# Substitutions in a nanobody against a Brevibacillus SCP2 protein

The target is an SCP2 sterol-binding domain-containing protein from Brevibacillus.

Target sequence: MSEVEIALSKFIANTNSKPCEIAGFNAVYHITLQGKEVGEYEVIFANDRASYQRGFTLDAGCIVELSEADLLKWLNGQLNPAASIITGKLKIQGDMLFSIKLQTLLHTFQI

Starting nanobody, numbered sequentially along the chain: QVQLQESGGGLVQAGGSLRLSCAASGSDLSLAAMGWYRQAPGKEREFVATITSNGITLYADSVKGRFTISRDNAKNTVYLQMNSLKPEDTAVYYCAVRLVSYSRGRLGPRYWGQGTQVTVSS

Computed backbone of the complex, before any changes:
């Protein structure tokens, strides 16, 4: 498993340890890591659970682009998402409520 | 190329149940998402349910608690168990398969079945 996959797996486990925080939340996110040949992750919130997989198979409500290093910082609570959007290090497209919810979940369940 | 064969549609009274099946063949489907859409007369095709290769299910709000999607990866077959059927569920139901994509910001190709009619009478 790559460092990103380990970090994502820990974030997913943290989130699933408190399913009340995602109860009734249904969303699909596409994460693309800039500058990587292989860097596509689909994060799914459904049935009061979070999961992820490599590659895209579902329509996403929100699309996220950043570097691998910045994703690792974000998962570790070391990235300011608002500042990163302003500087262009983090690109988020799609539903605004899904964007805000993802930022909240990443903060809450940082590894 | 992916080929899809639906079965299990028909006429049922309100409150009844039906089970749809869709067998898929062709490309490697082990990582594909499989699901169901429906189209009532005069309306746009709408999402019903999907299931990922690792078993994550998604449902339209209108069917949650009544419909259950499942898949048999050995048979490349997706199922839709439809309970507590209402006249509003009357539609042509389409099996859909989307192949995995590793392309930035792009979904893989989606394939459709020919559709199976579900009619729910009062």
């Amino acid at each position: 498993m790559s460092e990103v996959e380990i970090a994502l797996s820990k974030f997913i486990a943290n989130t699933n340890s408190k399913p009340c925080e995602i109860a009734g939340f249904n969303a699909v996110y596409h994460i693309t890591l800039q500058g990587k040949e292989v860097g596509e992750y689909e994060v799914i919130f459904a049935n009061d659970r979070a999961s992820y997989q490599r590659g895209f198979t579902l329509d996403a409500g929100c699309i996220v682009e950043l570097s691998e290093a910045d994703l690792l910082k974000w998962l570790n609570g070391q990235l300011n998402p608002a500042a990163s959007i302003i500087t262009g290090k983090l690109k988020i497209q799609g539903d605004m409520l899904f964007s805000i919810k993802l930022q909240t979940l990443l903060h809450t369940f940082q590894i | 190329q992916v080929q899809l064969q639906e079965s299990g549609g028909g006429l049922v009274q309100a409150g009844g149940s039906l089970r749809l099946s869709c067998a898929a063949s062709g490309s490697d489907l082990s990582l594909a998402a499989m699901g169901w859409y429906r189209q009532a007369p005069g309306k746009e095709r709408e999402f019903v349910a999907t299931i990922t290769s690792n078993g994550i299910t998604l449902y339209a709000d209108s069917v949650k608690g009544r419909f259950t999607i499942s898949r048999d990866n050995a048979k490349n077959t997706v199922y839709l168990q439809m309970n507590s059927l209402k006249p509003e569920d009357t539609a042509v139901y389409y099996c859909a398969v989307r192949l995995v994509s590793y392309s930035r910001g792009r979904l893989g190709p989606r394939y459709w079945g020919q559709g199976t009619q579900v009619t729910v009478s009062s």

All structures and binding outcomes here are computational predictions, and none has been measured.

## Variant 1: phenylalanine in place of Ser53

Phenylalanine in place of Ser53, in the nanobody's CDR2 loop, is predicted to impair binding relative to the starting design, our first reference. The serine only grazes target Gln53, and with phenylalanine the complex cannot be modelled reliably. A bulky ring may not fit here.

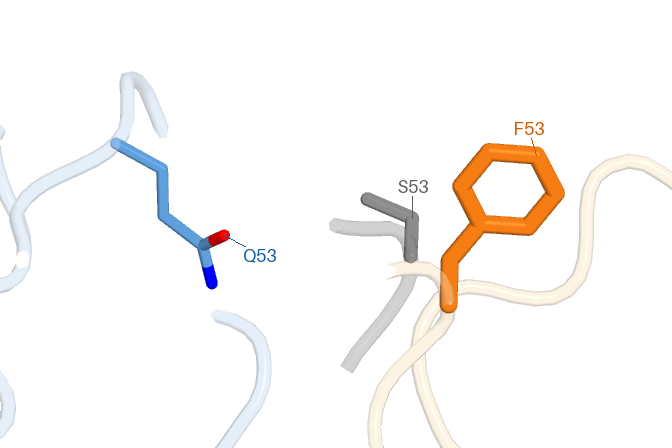
Phenylalanine in place of Ser53 near target Gln53, with the old side chain gray, the new one orange and the target blue. Each close-up shows one of several predicted models, with close polar atoms joined by dashes; the text follows the consensus of the predictions, so the two can differ.

## Variant 2: valine in place of Leu107

In CDR3, valine in place of Leu107 is predicted to be harmless but no help, so the reference stands. Leucine rests against target His30, Phe56, Leu58 and Asp59, while the shorter valine meets target Phe56 and Thr57. Binder Arg110 also loses its salt bridge to target Asp59, at no apparent net cost.

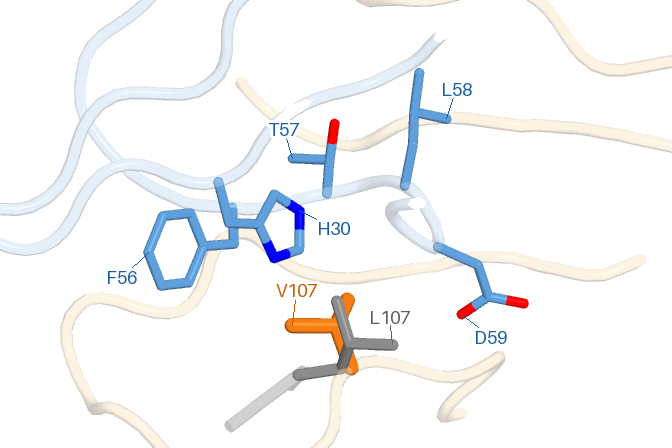
Valine in place of Leu107, with target His30, Phe56, Thr57, Leu58 and Asp59.

## Variant 3: methionine in place of Leu107

Methionine in place of Leu107 is computed to be favorable, and this variant becomes the reference. It keeps leucine's contacts with target His30, Phe56 and Leu58 but drops the one with Asp59. Being unbranched and flexible, methionine may settle more comfortably against this largely nonpolar patch.

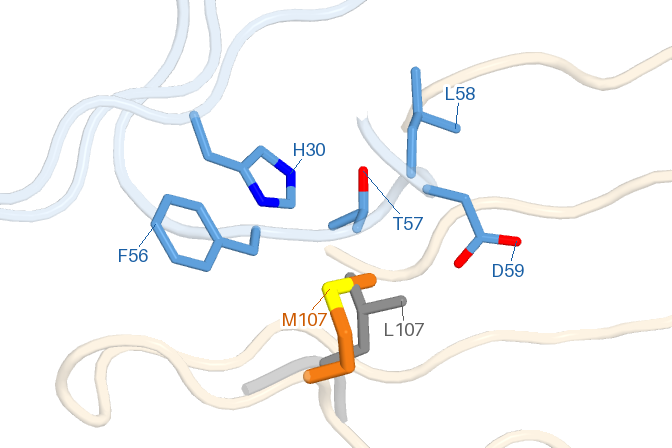
Methionine in place of Leu107, with target His30, Phe56, Thr57, Leu58 and Asp59.

## Variant 4: serine in place of Arg104

With serine in place of Arg104 in CDR3, the design is far inferior by the score. In the reference, arginine lies against target Thr32, makes a backbone hydrogen bond to Glu40 and forms a salt bridge with Glu65. The variant has no dependable pose, perhaps because a short, neutral serine cannot replace that charge pair.

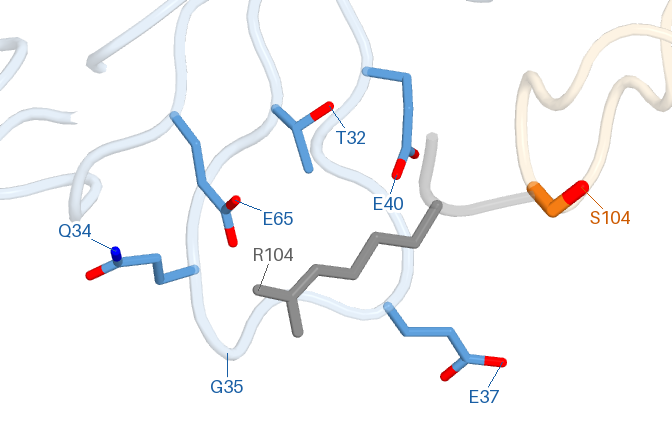
Serine in place of Arg104, overlaid on the reference pose, with target residues including Thr32, Glu40 and Glu65.

## Variant 5: phenylalanine in place of Ile56

Phenylalanine in place of Ile56, in CDR2, is predicted to improve binding and is carried forward with Met107. Isoleucine touches Ile44 and Ser51 on the target's strands, and the ring extends that coverage to Ala46, Arg49 and Ala50.

Nearby, binder Ser53 and Asn54 gain hydrogen bonds to target Gln53 and Ser51, respectively, and binder Leu58 meets the target's own Leu58. A flat hydrophobic ring plausibly suits this surface, though the added contacts need not be the cause of the gain.

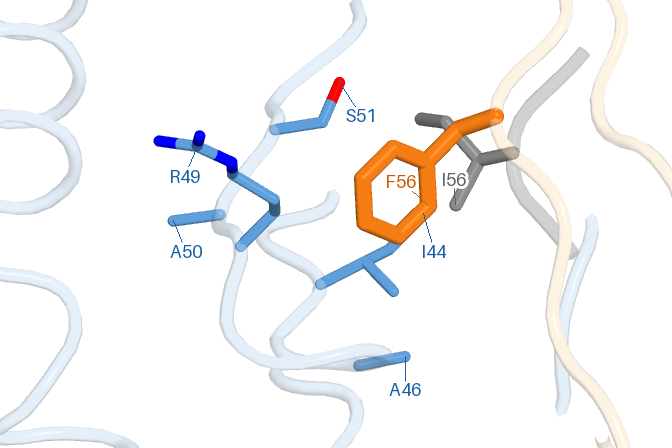
Phenylalanine in place of Ile56, with target Ile44, Ala46, Arg49, Ala50 and Ser51.

## Variant 6: histidine in place of Ala33

In CDR1, histidine in place of Ala33 is computed to be strongly unfavorable. Alanine's methyl group sits against target Thr57, and no convincing complex emerges with histidine. The much larger ring probably crowds a close-fitting spot.

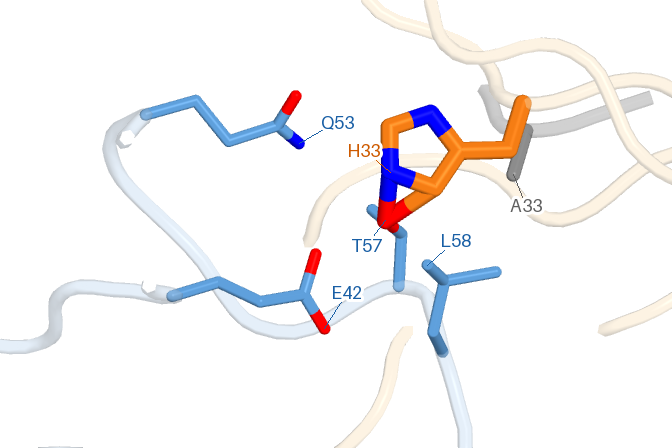
Histidine in place of Ala33, with target Glu42, Gln53, Thr57 and Leu58.

## Variant 7: valine in place of Phe56

Valine in place of the binder's Phe56 is about level by the score, and the reference keeps phenylalanine. Valine only brushes target Ile44, Ala46 and Ser51, and the neighboring contacts that arrived with the ring disappear. The contacts do not explain the tie, which cautions against treating an aromatic residue as essential here.

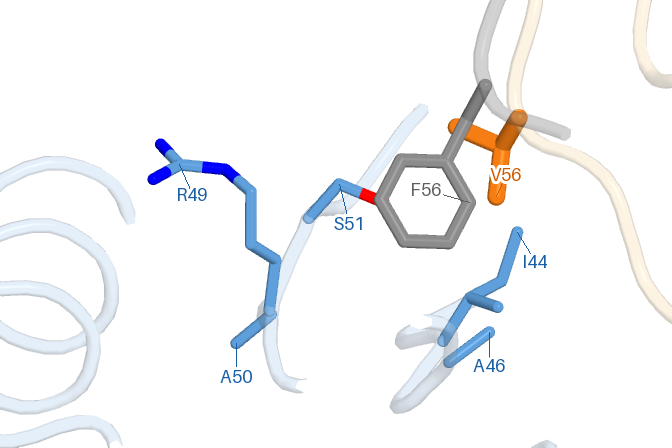
Valine in place of binder Phe56, with target Ile44, Ala46, Arg49, Ala50 and Ser51.

## Variant 8: asparagine in place of Ser101

Asparagine in place of Ser101, in CDR3, is predicted to be very harmful. Both residues form a backbone-to-backbone hydrogen bond with target Phe56, though binder Ser53 loses its bond to target Gln53. That bond also vanishes harmlessly in variant 7, so the contacts leave this large penalty unexplained.

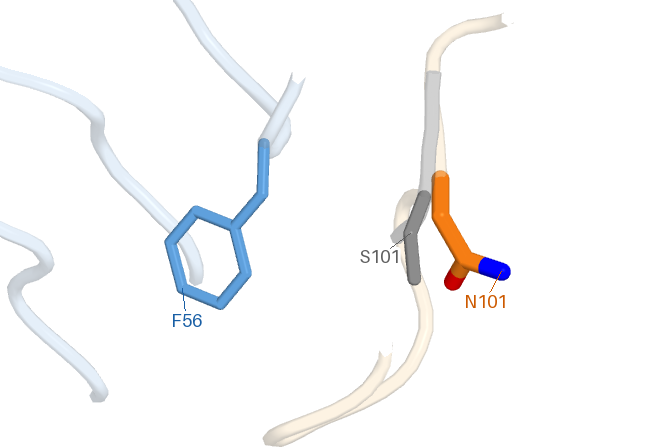
Asparagine in place of Ser101, with target Phe56.

## Variant 9: serine in place of Arg104

Serine in place of Arg104, now made in the design carrying Phe56 and Met107, is predicted to be helpful and joins the reference. Here arginine leans on target Thr32 and hydrogen-bonds to the backbone of Leu33, with no salt bridge to Glu65. Serine lightly touches target Thr32, Glu40 and Phe56.

This reverses the outcome of variant 4. One reading is that a long, charged side chain is worth keeping only while it has a charged partner. The two references differ only at binder position 56, so a substitution in one loop can change the verdict in another.

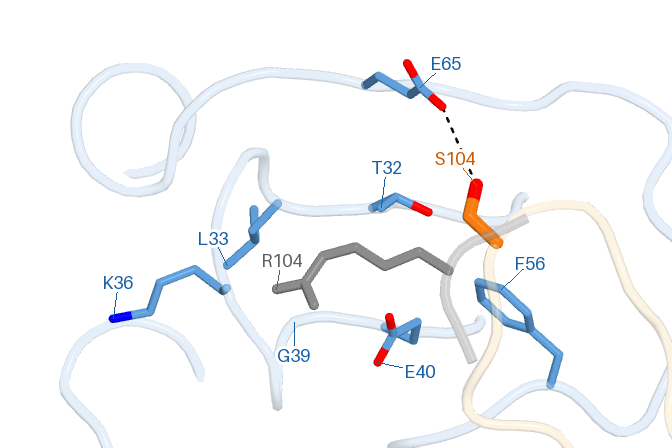
Serine in place of Arg104, with target residues including Thr32, Leu33, Glu40, Phe56 and Glu65.

## Variant 10: phenylalanine in place of Ser53

On the updated reference, phenylalanine in place of Ser53 is predicted to impair binding severely. Serine now hydrogen-bonds to target Gln53, whereas the variant again cannot be placed with confidence. Phenylalanine adds bulk and removes a hydroxyl, and both may count against it.

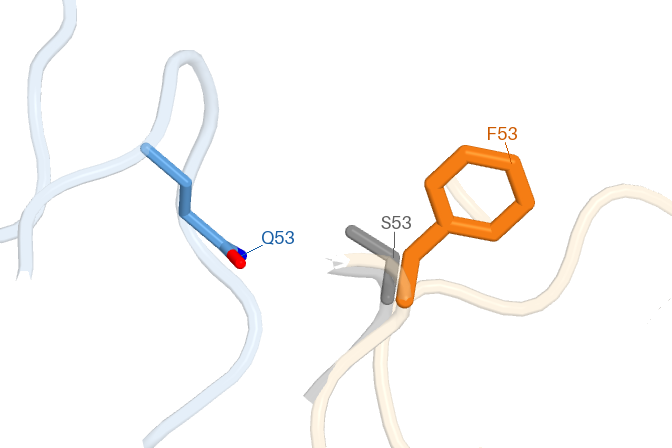
Phenylalanine in place of Ser53, overlaid on the reference pose, with target Gln53.

## Variant 11: asparagine in place of Leu31

Asparagine in place of Leu31, in CDR1, leaves the design far inferior by the score. Leucine makes only glancing contact with target Thr57, yet the variant has no reliable binding geometry. So little contact cannot account for the result, though leucine may help support the binder's own loops.

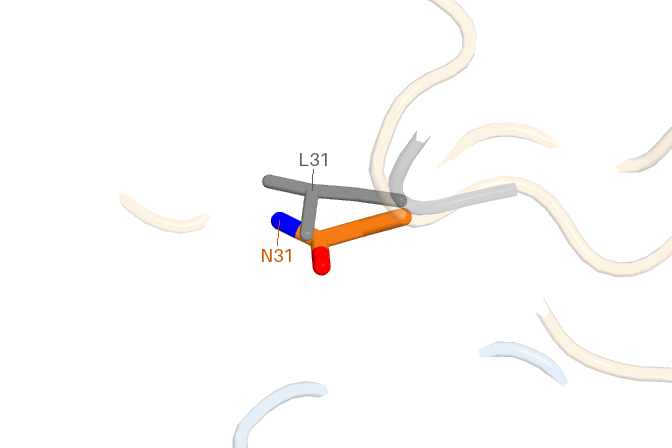
Asparagine in place of Leu31, overlaid on the reference pose, with no target residue close enough to draw.

## Variant 12: glutamine in place of Asn54

Glutamine in place of Asn54, in CDR2, is computed to be highly unfavorable. Asparagine hydrogen-bonds to target Ser51 and the backbone of Tyr52, and with glutamine the pose becomes uncertain. Glutamine offers the same amide one carbon farther out, which suggests that these bonds depend on precise reach.

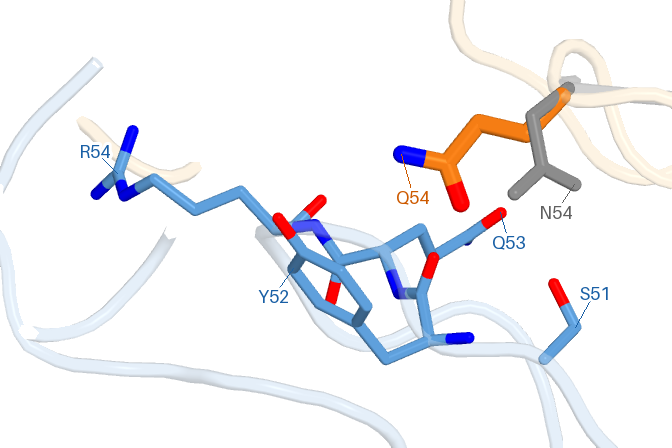
Glutamine in place of Asn54, overlaid on the reference pose, with target Ser51, Tyr52, Gln53 and Arg54.

## Variant 13: glycine in place of Ser101

Glycine in place of Ser101 is predicted to impair binding sharply. The backbone bond to target Phe56 survives, and binder Arg98 gains contact with target Leu58, but binder Met107 loses target His30, Phe56 and Thr57. Glycine may loosen CDR3. Since the larger asparagine also fares badly, serine seems to suit this loop's shape.

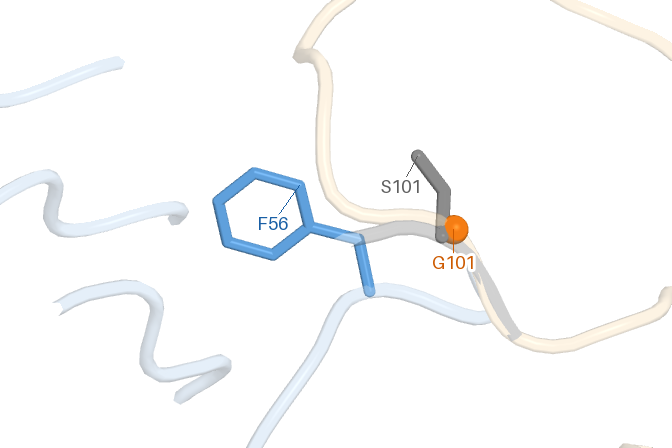
Glycine in place of Ser101, with target Phe56.

## Variant 14: aspartate in place of Tyr102

In CDR3, aspartate in place of Tyr102 is predicted to be very harmful. Tyrosine lies across target Arg54 and Gly55, whereas aspartate sits against target Glu40. Binder Met107 also loses target His30, Thr57 and Leu58. Removing the ring and bringing two negative charges together probably unsettles the loop.

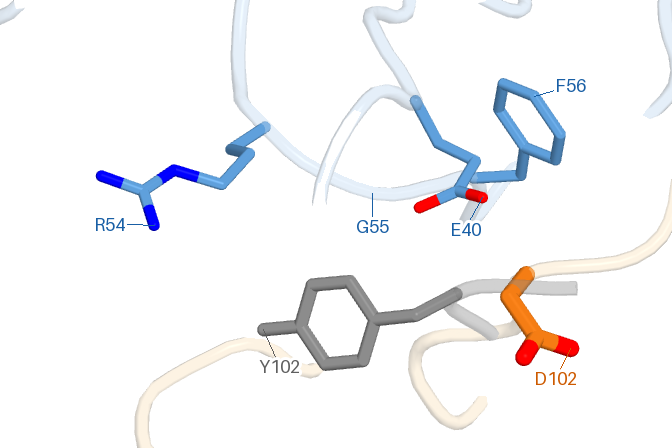
Aspartate in place of Tyr102, with target Glu40, Arg54, Gly55 and Phe56.

## Variant 15: isoleucine in place of Ser104

With isoleucine in place of Ser104, the design is inferior by the score, so serine stays. Isoleucine presses against target Thr32 but gives up serine's light contacts with Glu40 and Phe56. A branched hydrocarbon side chain cannot hydrogen-bond and may be a poor match for this partly polar area.

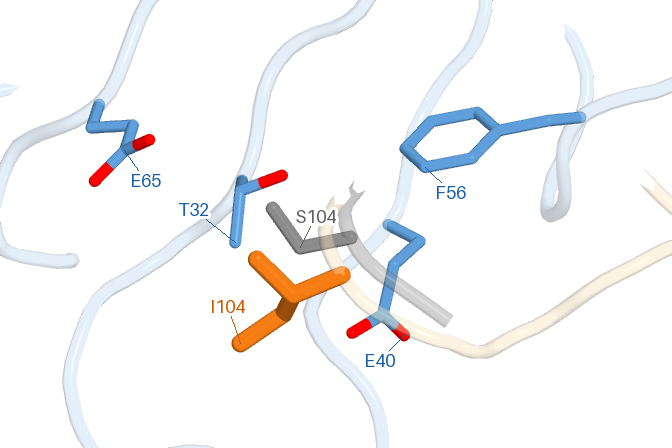
Isoleucine in place of Ser104, with target Thr32, Glu40, Phe56 and Glu65.

## Variant 16: serine in place of Gly108

Serine in place of Gly108, in CDR3, is computed to be favorable and is kept. Neither residue makes lasting contact with the target, so the effect is presumably indirect. Serine allows fewer backbone conformations than glycine and may steady the loop beside Met107.

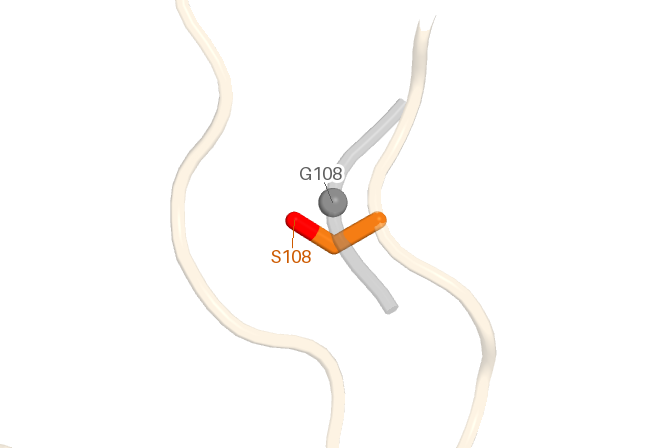
Serine in place of Gly108, with no target residue close enough to draw.

## The resulting design

The best design overall is variant 16, with phenylalanine in place of Ile56, serine in place of Arg104, methionine in place of Leu107 and serine in place of Gly108. It is far superior to the start by the score, and its interface is predicted with confidence.

Final sequence: QVQLQESGGGLVQAGGSLRLSCAASGSDLSLAAMGWYRQAPGKEREFVATITSNGFTLYADSVKGRFTISRDNAKNTVYLQMNSLKPEDTAVYYCAVRLVSYSSGRMSPRYWGQGTQVTVSS

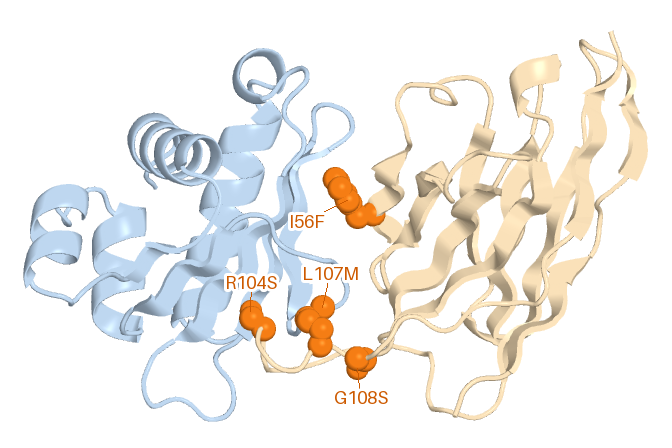
The whole final complex, with the target pale blue, the binder pale orange and the substituted side chains as orange spheres.

## What this target wants from a binder

In CDR2, the predictions favor hydrophobic residues at binder positions 56 and 58, covering target Ile44 and Ala46. Phenylalanine serves at 56, although valine does about as well. Beside them belong short polar side chains, serine at 53 and asparagine at 54, while the backbone of binder Thr57 hydrogen-bonds to target Asn47.

CDR3 follows the target's loop from Gly55 to Asp59. The models favor serine at binder position 101, tyrosine at 102, flexible methionine at 107 and serine at 108. Binder Val100 adds packing, and Arg98 and Arg110 form salt bridges with target Asp59, although no variant tests those residues. Position 104 depends on context: serine is favored once binder Phe56 is present, and in the final model it hydrogen-bonds to target His30 and rests against Ile63.

The predictions argue against bulky rings at binder positions 33 and 53, a longer amide at 54, asparagine at 31, glycine or asparagine at 101, aspartate at 102 and isoleucine at 104. They also favor retesting a rejected substitution after the rest of the interface has changed.